# Editing an antibody Fv against a MIP18 family-like domain-containing protein

The antibody covered a surface of the target, a MIP18 family-like domain-containing protein, formed mostly by loops. It included an acidic loop, a loop carrying cysteine and proline, part of the adjoining helix and a phenylalanine-rich C-terminal tail.

Target sequence: MSELPSKEALLEALKVVKDPEIPVNVVDLGLIYRLEVKEGGEVDIDMTLTSMGCPVQDMIQADAELACVQVEGVKKVNVEFVWSPPWSPAKMSEDGKKQMRMFGFNF

Starting design: VH: QVQLVQSGAEVKKPGASVKVSCKAFGYTSTRQFMHWVRQAPGQGLEWVGWIYFENGKANYAQKFQGRVTMTRDTSISTAYMELSRLRSDDTAVYYCARMALIFNVLRIWGQGTMVTVSS VL: DIQMTQSPSSVSASVGDRVTIACRASESIFDDLNWYQQRPGKAPQLLIYAASYSMSGVPSRFSGSGSGTDFTLTINSLQPEDFATYYCQQNFSRTKTFGGGTKLEIK

Computed backbone of the complex, before any changes:
């Protein structure tokens, strides 16, 4: 019996992926724009960053792929970085905003 | 919260080398970039390069290529910048700074290390 | 390499004045522009990120604007503590380029 991963399990798994300096995860930062589970256990993830010149893009991609492949039923993970719509603070969860304010960022 | 503490001031002769350290306290991870920025007296900020803690890879501004070496010791959360073949125009305050993923900013700076190169 | 041209190199102003500092990039950097304040003898401090967002604790008299190649930092109603040097910095590329600085002096 083939079990497909749940979207909720994948989002929870992605919470281990955090900003290198500020320990706020990519889900709470609102960096996950799309998460689609396909038949056969292939997962597509559209991510964004706050800047196209971010030197950690490859690291974040690898971390997200690694986190998601640990979820039962995942066979392949495809992460794509997208820049439209532009990220804004409104994309953050309330917990994400609270954490970022503790580190000195206004929203 | 992260704090960066740098080694003390140095006085060097032309032709010598200097090695400045920068120790991180608080939240630490090997998945961190440490940047080095210098400032000559009365002058602007000049980016020297960065080092990635996890793998030790560094990227240097072209001006410093061949004279600067950045290293780190992950066990004590410390980055190092060594500048060789010093000359008088290397006299500057040398800062370490950490980068945040969000907005790609240099948010946390060390206190600076004055390096004086004089005969 | 992206060149950052900052003007003026210095400005003399009185408490209560409005000051505008310009920064121009040699190519479009979208909104990937930061502003730093440096007081004498101190490390630079981040004021504005992503062209227009203020760090926590930055007084409302500071504002940033612009996108593409042309950016400004405006300080309304100058206070004694605002006399410092200001730097713009681009984040678009993996190398980080600072403007030449603007020294704000008391008249």
């Amino acid at each position: 019996m083939s079990e497909l991963p749940s979207k909720e399990a994948l989002l929870e798994a992605l919470k281990v992926v955090k900003d290198p300096e500020i320990p706020v995860n990519v889900v709470d930062l609102g960096l996950i724009y799309r998460l689609e589970v396909k038949e056969g256990g292939e997962v597509d993830i559209d991510m964004t960053l706050t800047s196209m010149g971010c030197p950690v893009q490859d690291m974040i991609q690898a971390d997200a792929e690694l986190a998601c492949v640990q979820v039962e039923g995942v066979k392949k993970v495809n992460v794509e970085f997208v820049w439209s719509p532009p990220w804004s603070p409104a994309k953050m969860s309330e917990d994400g905003k609270k954490q970022m304010r503790m580190f000195g960022f206004n929203f | 919260q992260v704090q960066l503490v740098q080694s003390g001031a140095e006085v060097k002769k032309p032709g010598a080398s200097v090695k400045v350290s920068c120790k991180a306290f608080g939240y630490t991870s090997t998945r961190q970039f440490m940047h080095w920025v210098r400032q000559a007296p009365g002058q602007g900020l000049e980016w020297v390069g960065w080092i990635y803690f996890e793998n030790g890879k560094a990227n240097y501004a072209q001006k410093f290529q061949g004279r600067v070496t950045m290293t780190r010791d992950t066990s004590i959360s410390t980055a190092y910048m060594e500048l060789s073949r010093l000359r008088s125009d290397d006299t500057a305050v040398y800062y370490c700074a950490r980068m945040a993923l969000i907005f790609n900013v240099l948010r946390i700076w060390g206190q600076g290390t004055m390096v004086t190169v004089s005969s | 390499d992206i060149q950052m041209t900052q003007s003026p190199s210095s400005v003399s102003a009185s408490v209560g004045d409005r000051v505008t500092i310009a920064c121009r990039a040699s190519e479009s950097i979208f909104d990937d522009l930061n502003w730093y304040q440096q007081r004498p003898g101190k490390a630079p401090q981040l004021l504005i990120y992503a062209a227009s967002y203020s760090m926590s604790g930055v007084p409302s008299r500071f504002s940033g604007s612009g996108s593409g190649t042309d950016f400004t930092l405006t300080i309304n109603s100058l206070q004694p503590e605002d006399f410092a040097t200001y730097y713009c910095q681009q984040n678009f590329s993996r190398t980080k380029t600072f403007g030449g600085g603007t020294k704000l002096e008391i008249k």

All structures and outcomes described here were computed, and binding was never measured. Binder residues are marked HC (heavy chain) or LC (light chain), and unmarked residues belong to the target. Numbering is sequential along each chain. Each round edited the parent sequence, meaning the best design up to that point.

## 1. HC N104D and LC R94S

HC Asn104 in CDR-H3 and LC Arg94 in CDR-L3 both grazed the target's Gly53, Cys54 and Pro55. With aspartate and serine in their places, the design ranked about level with the parent sequence and was not kept. HC Asp104 packed against Cys54, but this closer contact brought no evident net benefit.

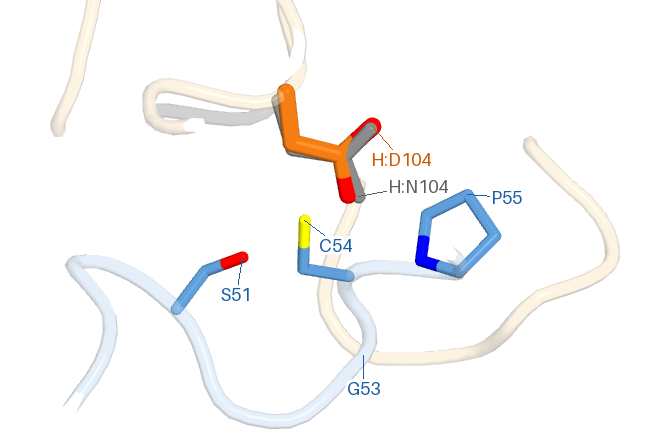
HC N104D, with the old side chain gray, the new one orange, and target Ser51, Gly53, Cys54 and Pro55 blue. Here and below, any dashes link polar atoms that lie close in one sampled model; the text counts only contacts that most of the models share.

## 2. HC A100F, I102H, F103W and I108M

In CDR-H3, HC Ala100 lay against Glu21 and Ile22, while HC Ile108 skimmed Glu21. HC Ile102 and HC Phe103 both contacted Thr50, Trp87 and Phe105. The variant scored far below the parent sequence and was dropped. It could not be placed reliably on the target, so the cause is uncertain, though bulkier or more polar side chains may have disrupted a close hydrophobic fit.

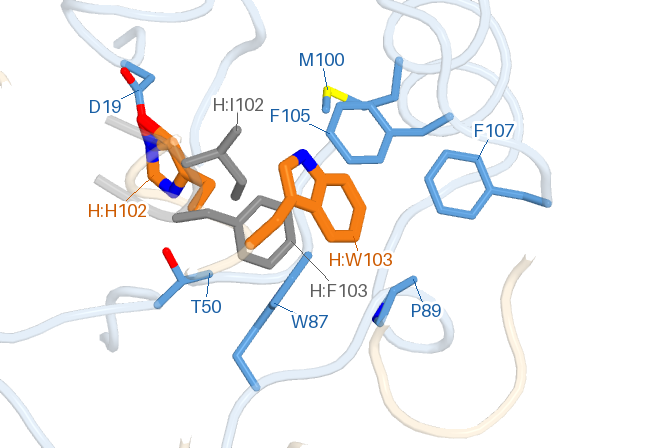
HC I102H and F103W with target Asp19, Thr50, Trp87, Met100 and Phe105.

## 3. HC L101N and I108F

HC Leu101 touched Asp19, Pro20, Val56 and Ile60, and HC Ile108 hardly reached Glu21. The prediction changed little, so the parent sequence stood. HC Asn101 kept the backbone hydrogen bond to Asp19 but packed only against Val56. New Glu21 contacts from HC Phe108 and HC Arg98 may have offset the loss.

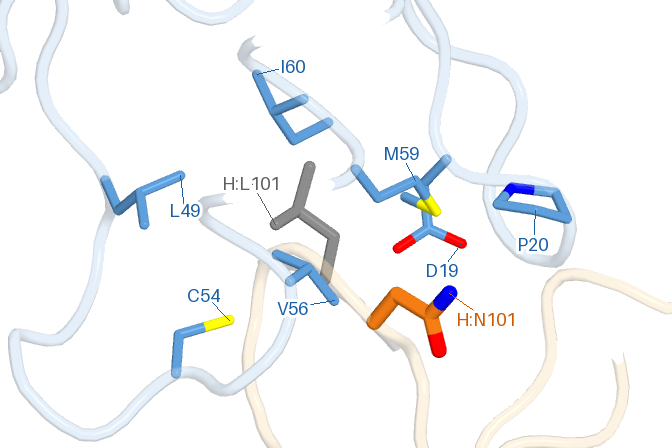
HC L101N with target Asp19, Pro20, Val56 and Ile60.

## 4. HC F33M and N104A

HC Phe33 in CDR-H1 rested on Val56, and HC Asn104 sat loosely by the Cys54 loop. The pair came out neither ahead nor behind and was set aside. HC Met33 shifted to Pro55, while HC Ala104 made no lasting contact, suggesting that the asparagine had contributed little.

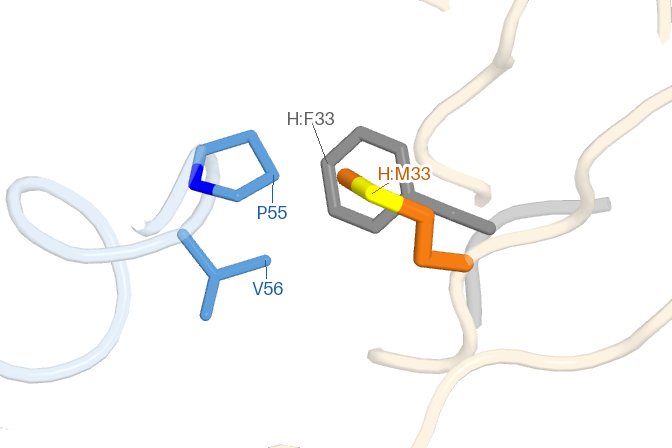
HC F33M beside target Pro55 and Val56.

## 5. HC N104L

Leucine replaced HC Asn104, which had only brushed the loop from Thr50 to Pro55. This design ranked higher and became the parent sequence. HC Leu104 packed against Ser51, Gly53 and Cys54. A nonpolar side chain shaped much like asparagine probably filled this space without the cost of burying an amide.

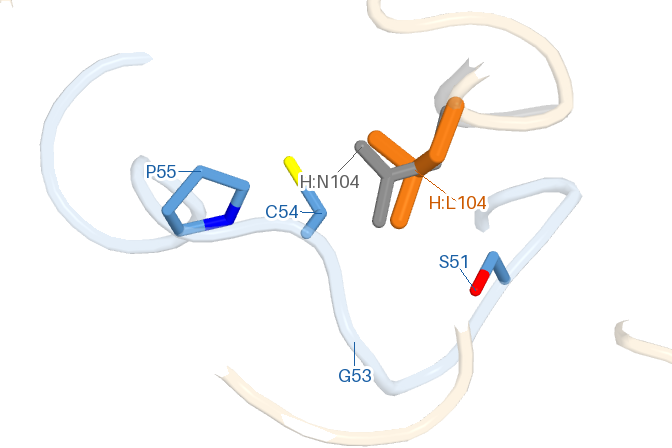
HC N104L with target Ser51, Gly53, Cys54 and Pro55.

## 6. HC R31E and L104T

HC Arg31 in CDR-H1 formed a salt bridge with Asp63 and touched Pro20 and Met59, while HC Leu104 lay on the Cys54 loop. The result was a much poorer predicted binder and was discarded. HC Glu31 retained only Pro20, and HC Thr104 scarcely reached Ser51. Charge reversal near Asp63 and lost packing could both have contributed.

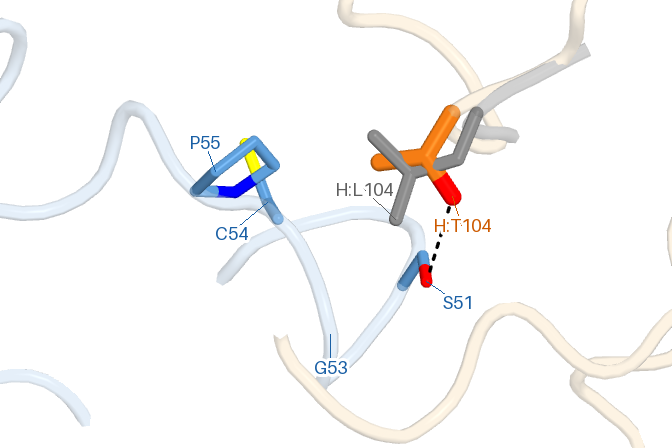
HC L104T near target Ser51, Gly53, Cys54 and Pro55.

## 7. HC F33W and I102Y, LC Y53W and S56H

HC Phe33 contacted Pro55 and Val56, and HC Ile102 sat among Ile22, Leu29, Thr50 and Met100. In CDR-L2, LC Tyr53 met Pro89 and Phe107, and LC Ser56 met Gly104. The variant came out behind and was not retained.

Of the edited residues, only HC Tyr102 changed partners, leaving Thr50 and Met100 and hydrogen bonding to the backbone of Asp19 and Val24. Its large ring may have suited this site less well, although no edit was tested alone.

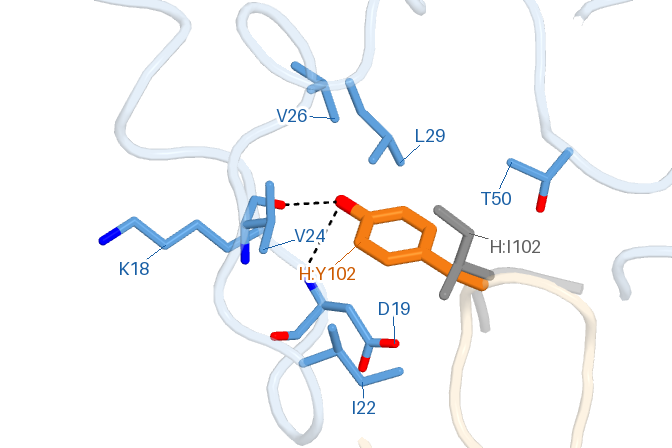
HC I102Y among target Asp19, Ile22, Val24, Leu29 and Thr50.

## 8. HC R31Y and L104I

These edits replaced HC Arg31, the partner of Asp63, and HC Leu104, which covered Ser51, Gly53 and Cys54. The design ranked far lower, leaving the parent sequence in place. HC Tyr31 preserved packing on Pro20 and Met59 but could not form the salt bridge. HC Ile104 made only glancing contacts, perhaps because it branches closer to the backbone than leucine does.

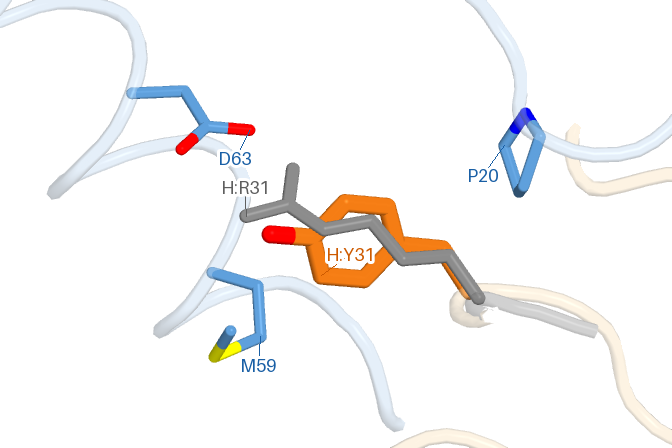
HC R31Y with target Pro20, Met59 and Asp63.

## 9. HC N55S, L101V and L104N, LC D32N

HC Asn55 in CDR-H2 had no stable contact, HC Leu101 touched Asp19, Pro20 and Val56, and HC Leu104 met the Cys54 loop. LC Asp32 in CDR-L1 hydrogen bonded to Ser51. Scoring below the parent sequence, the combination was dropped. HC Val101 kept most contacts, whereas HC Asn104 and LC Asn32 loosened, making a weaker hold on the Cys54 loop the likely cause.

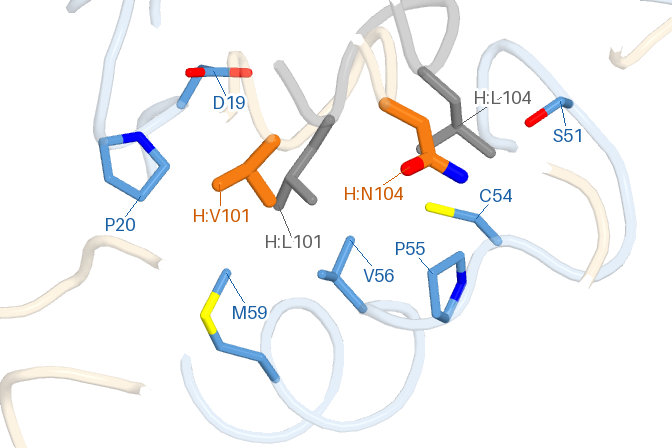
HC L101V and L104N with target Asp19, Pro20, Cys54, Pro55 and Val56.

## 10. HC L101I and L104M

HC Leu101, between Pro20 and Val56, and HC Leu104, on the Cys54 loop, were exchanged for other hydrophobic residues. The variant fell behind in the prediction and was not kept. HC Ile101 had the same partners as before, but HC Met104 traded Ser51 and Gly53 for Pro55. This suggested that shape mattered at HC position 104 as well as hydrophobicity.

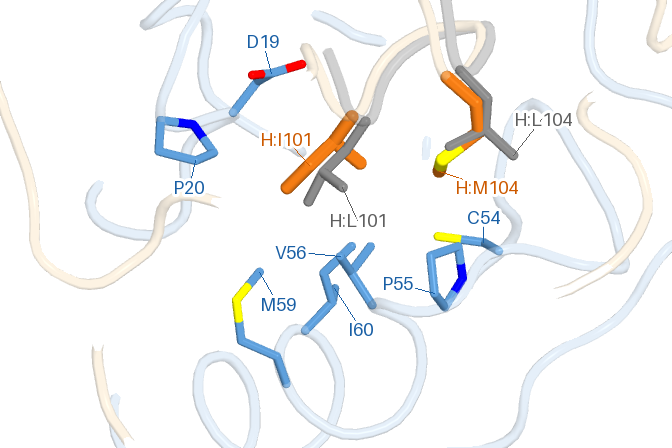
HC L101I and L104M with target Asp19, Pro20, Cys54, Pro55 and Val56.

## 11. HC M99A, A100P and L101V, LC R94T

HC Met99 touched Pro55, HC Ala100 touched Glu21 and Ile22, and HC Leu101 spanned Asp19, Pro20 and Val56. LC Arg94 had no persistent contact. The design was a better predicted binder, and all four edits were carried forward.

HC Ala99 left Pro55, while LC Thr94 settled against it and Gly53. HC Pro100 stayed on Ile22, and HC Val101 packed against Val56 and Met59. Proline may have stiffened CDR-H3 as threonine added packing, but their contributions could not be separated.

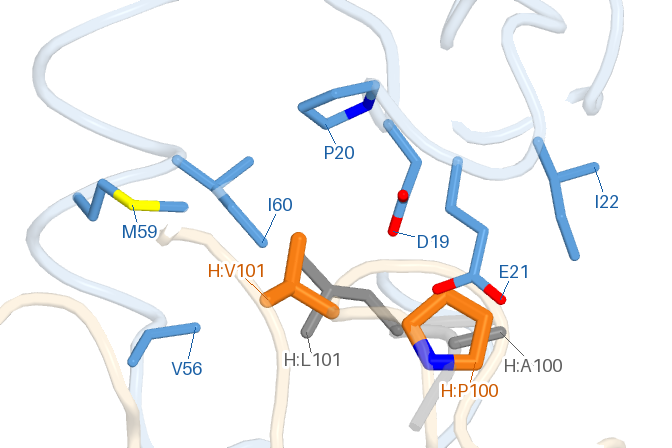
HC L101V and A100P with target Asp19, Glu21, Ile22, Val56 and Met59.

## 12. HC S29F

HC Ser29 in CDR-H1 lay against Pro20. Phenylalanine there scored about the same and was not adopted. The ring also reached Glu21, but HC Tyr27 lost Pro20, so one contact may simply have replaced another.

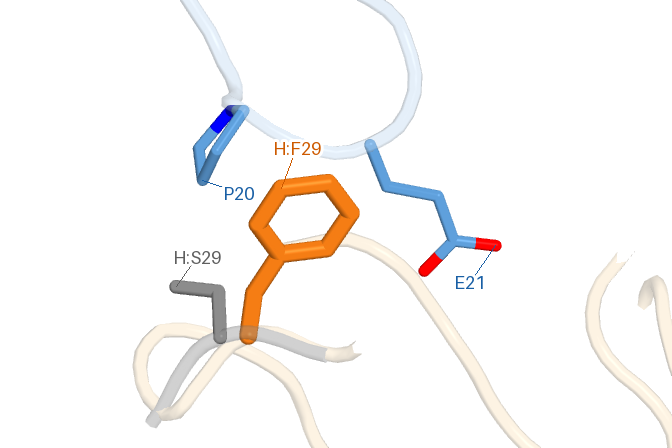
HC S29F beside target Pro20 and Glu21.

## 13. HC R31V

HC Arg31, which contacted Pro20, Met59 and Asp63, was changed alone. The variant ranked lower, and arginine stayed. HC Val31 held only Pro20. Glutamate, tyrosine and valine had each lost the Asp63 salt bridge in poorer designs, which pointed to a preference for a long, positive side chain.

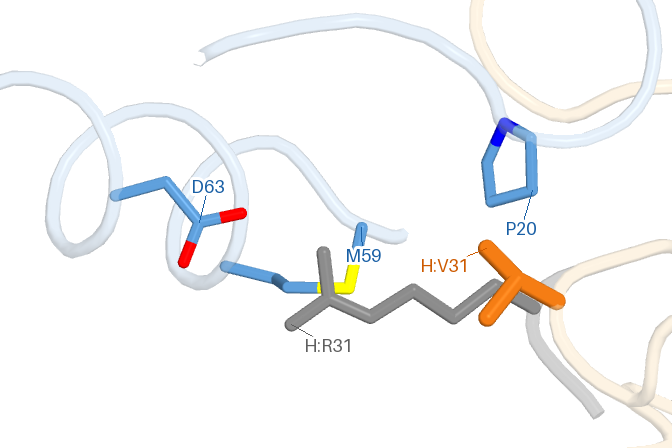
HC R31V with target Pro20, Met59 and Asp63.

## 14. HC R107W and LC A50S

HC Arg107 in CDR-H3 formed a salt bridge with Glu21, touched Ile22 and Phe105, and hydrogen bonded to the backbone of target Phe103. LC Ala50 in CDR-L2 touched Pro89. The edits left the ranking essentially unchanged and were not kept. HC Trp107 packed against target Glu21, Ile22, Phe103 and Phe105, perhaps compensating for the lost polar bonds. LC Ser50 remained on Pro89.

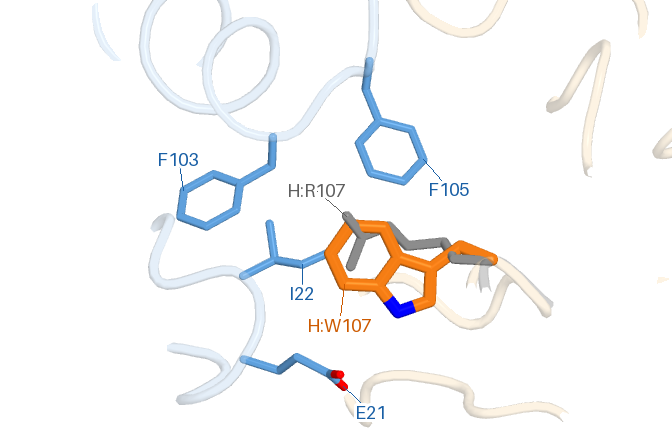
HC R107W with target Glu21, Ile22, Phe103 and Phe105.

## 15. HC Y52F and LC S93T

HC Tyr52 in CDR-H2 rested on Val56 and Met59, and LC Ser93 in CDR-L3 grazed Gly53. This pair came out ahead and entered the parent sequence. Both new residues kept the same partners, so their contacts did not explain the gain. Removing a hydroxyl beside a nonpolar patch was one possible reason.

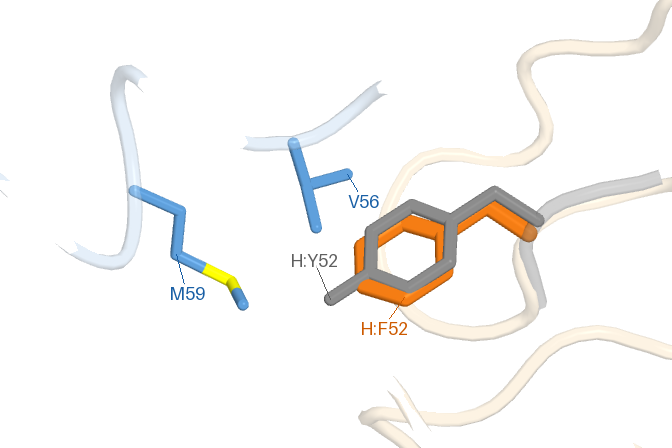
HC Y52F beside target Val56 and Met59.

## 16. HC S29H and LC D31N

HC Ser29 touched Pro20, while LC Asp31 in CDR-L1 had no regular partner. The design scored above the parent sequence and replaced it. HC His29 reached Pro20 and Glu21, and LC Asn31 brushed Trp87. Phenylalanine had reached the same residues as histidine without benefit, so histidine's polarity or the removal of an LC negative charge may have mattered.

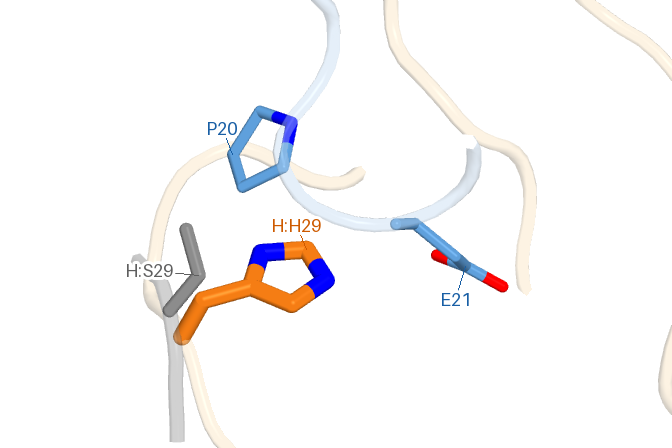
HC S29H beside target Pro20 and Glu21.

## 17. HC L104N and LC F92Y

HC Leu104 contacted Cys54, and LC Phe92 in CDR-L3 lay on Met52 with a backbone hydrogen bond to Gly53. The variant was a poorer predicted binder and was discarded. LC Tyr92 kept both interactions, but HC Asn104 left Cys54, and LC Asp32 and LC Asn91 lost their hydrogen bonds to Ser51. Given round 5, removing leucine was the likelier cause.

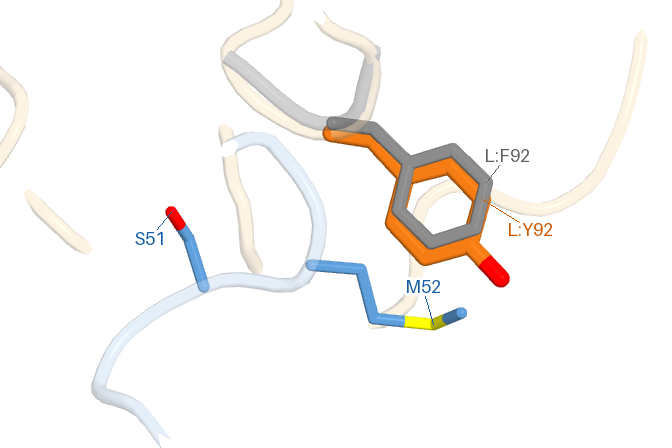
LC F92Y with target Ser51 and Met52.

## The final design and what the predictions favor

The best design came from round 16. It ranked far above the start and had a confidently predicted interface. It carried HC S29H, Y52F, M99A, A100P, L101V and N104L, with LC D31N, S93T and R94T.

Final design: VH: QVQLVQSGAEVKKPGASVKVSCKAFGYTHTRQFMHWVRQAPGQGLEWVGWIFFENGKANYAQKFQGRVTMTRDTSISTAYMELSRLRSDDTAVYYCARAPVIFLVLRIWGQGTMVTVSS VL: DIQMTQSPSSVSASVGDRVTIACRASESIFNDLNWYQQRPGKAPQLLIYAASYSMSGVPSRFSGSGSGTDFTLTINSLQPEDFATYYCQQNFTTTKTFGGGTKLEIK

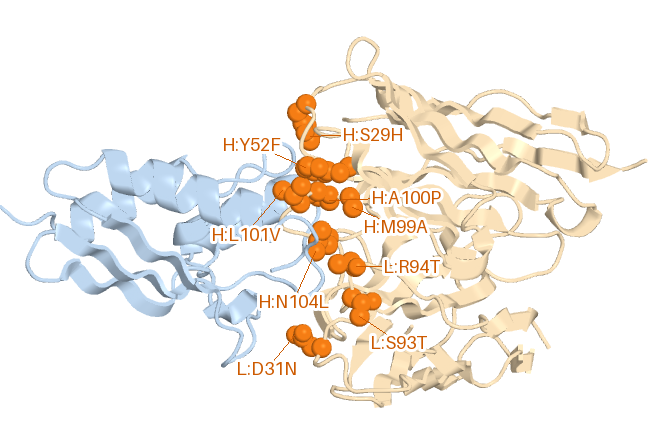
The final complex, with the target pale blue, the binder pale orange and side chains that differ from the start as orange spheres.

The predictions favored a hydrophobic CDR-H3 at the center of the interface. HC Val101 and HC Ile102 made backbone hydrogen bonds to Asp19, and HC Phe103 sat among Ile22, Leu29, Thr50, Trp87 and Met100. The clearest preferences, each supported by a single edit, were leucine at HC 104 against the Cys54 loop and arginine at HC 31 opposite Asp63.

Around this core, the favored design paired Glu21 with HC Arg98 and HC Arg107, although tryptophan appeared tolerable at HC 107. Aromatic rings at HC 33, 50 and 52 covered Pro55, Val56 and Met59, those at LC 49 and 53 met the target's tail, and LC Asp32 hydrogen bonded to Ser51. HC His29, HC Phe52, HC Pro100 and LC Thr94 were favored only as parts of combinations.

The predictions argued against giving up the Asp63 salt bridge or replacing HC Leu104, even with isoleucine or methionine, though these were tried only alongside other edits. With the same caveat, they disfavored ring side chains at HC 102 and adding bulk at several CDR-H3 positions at once.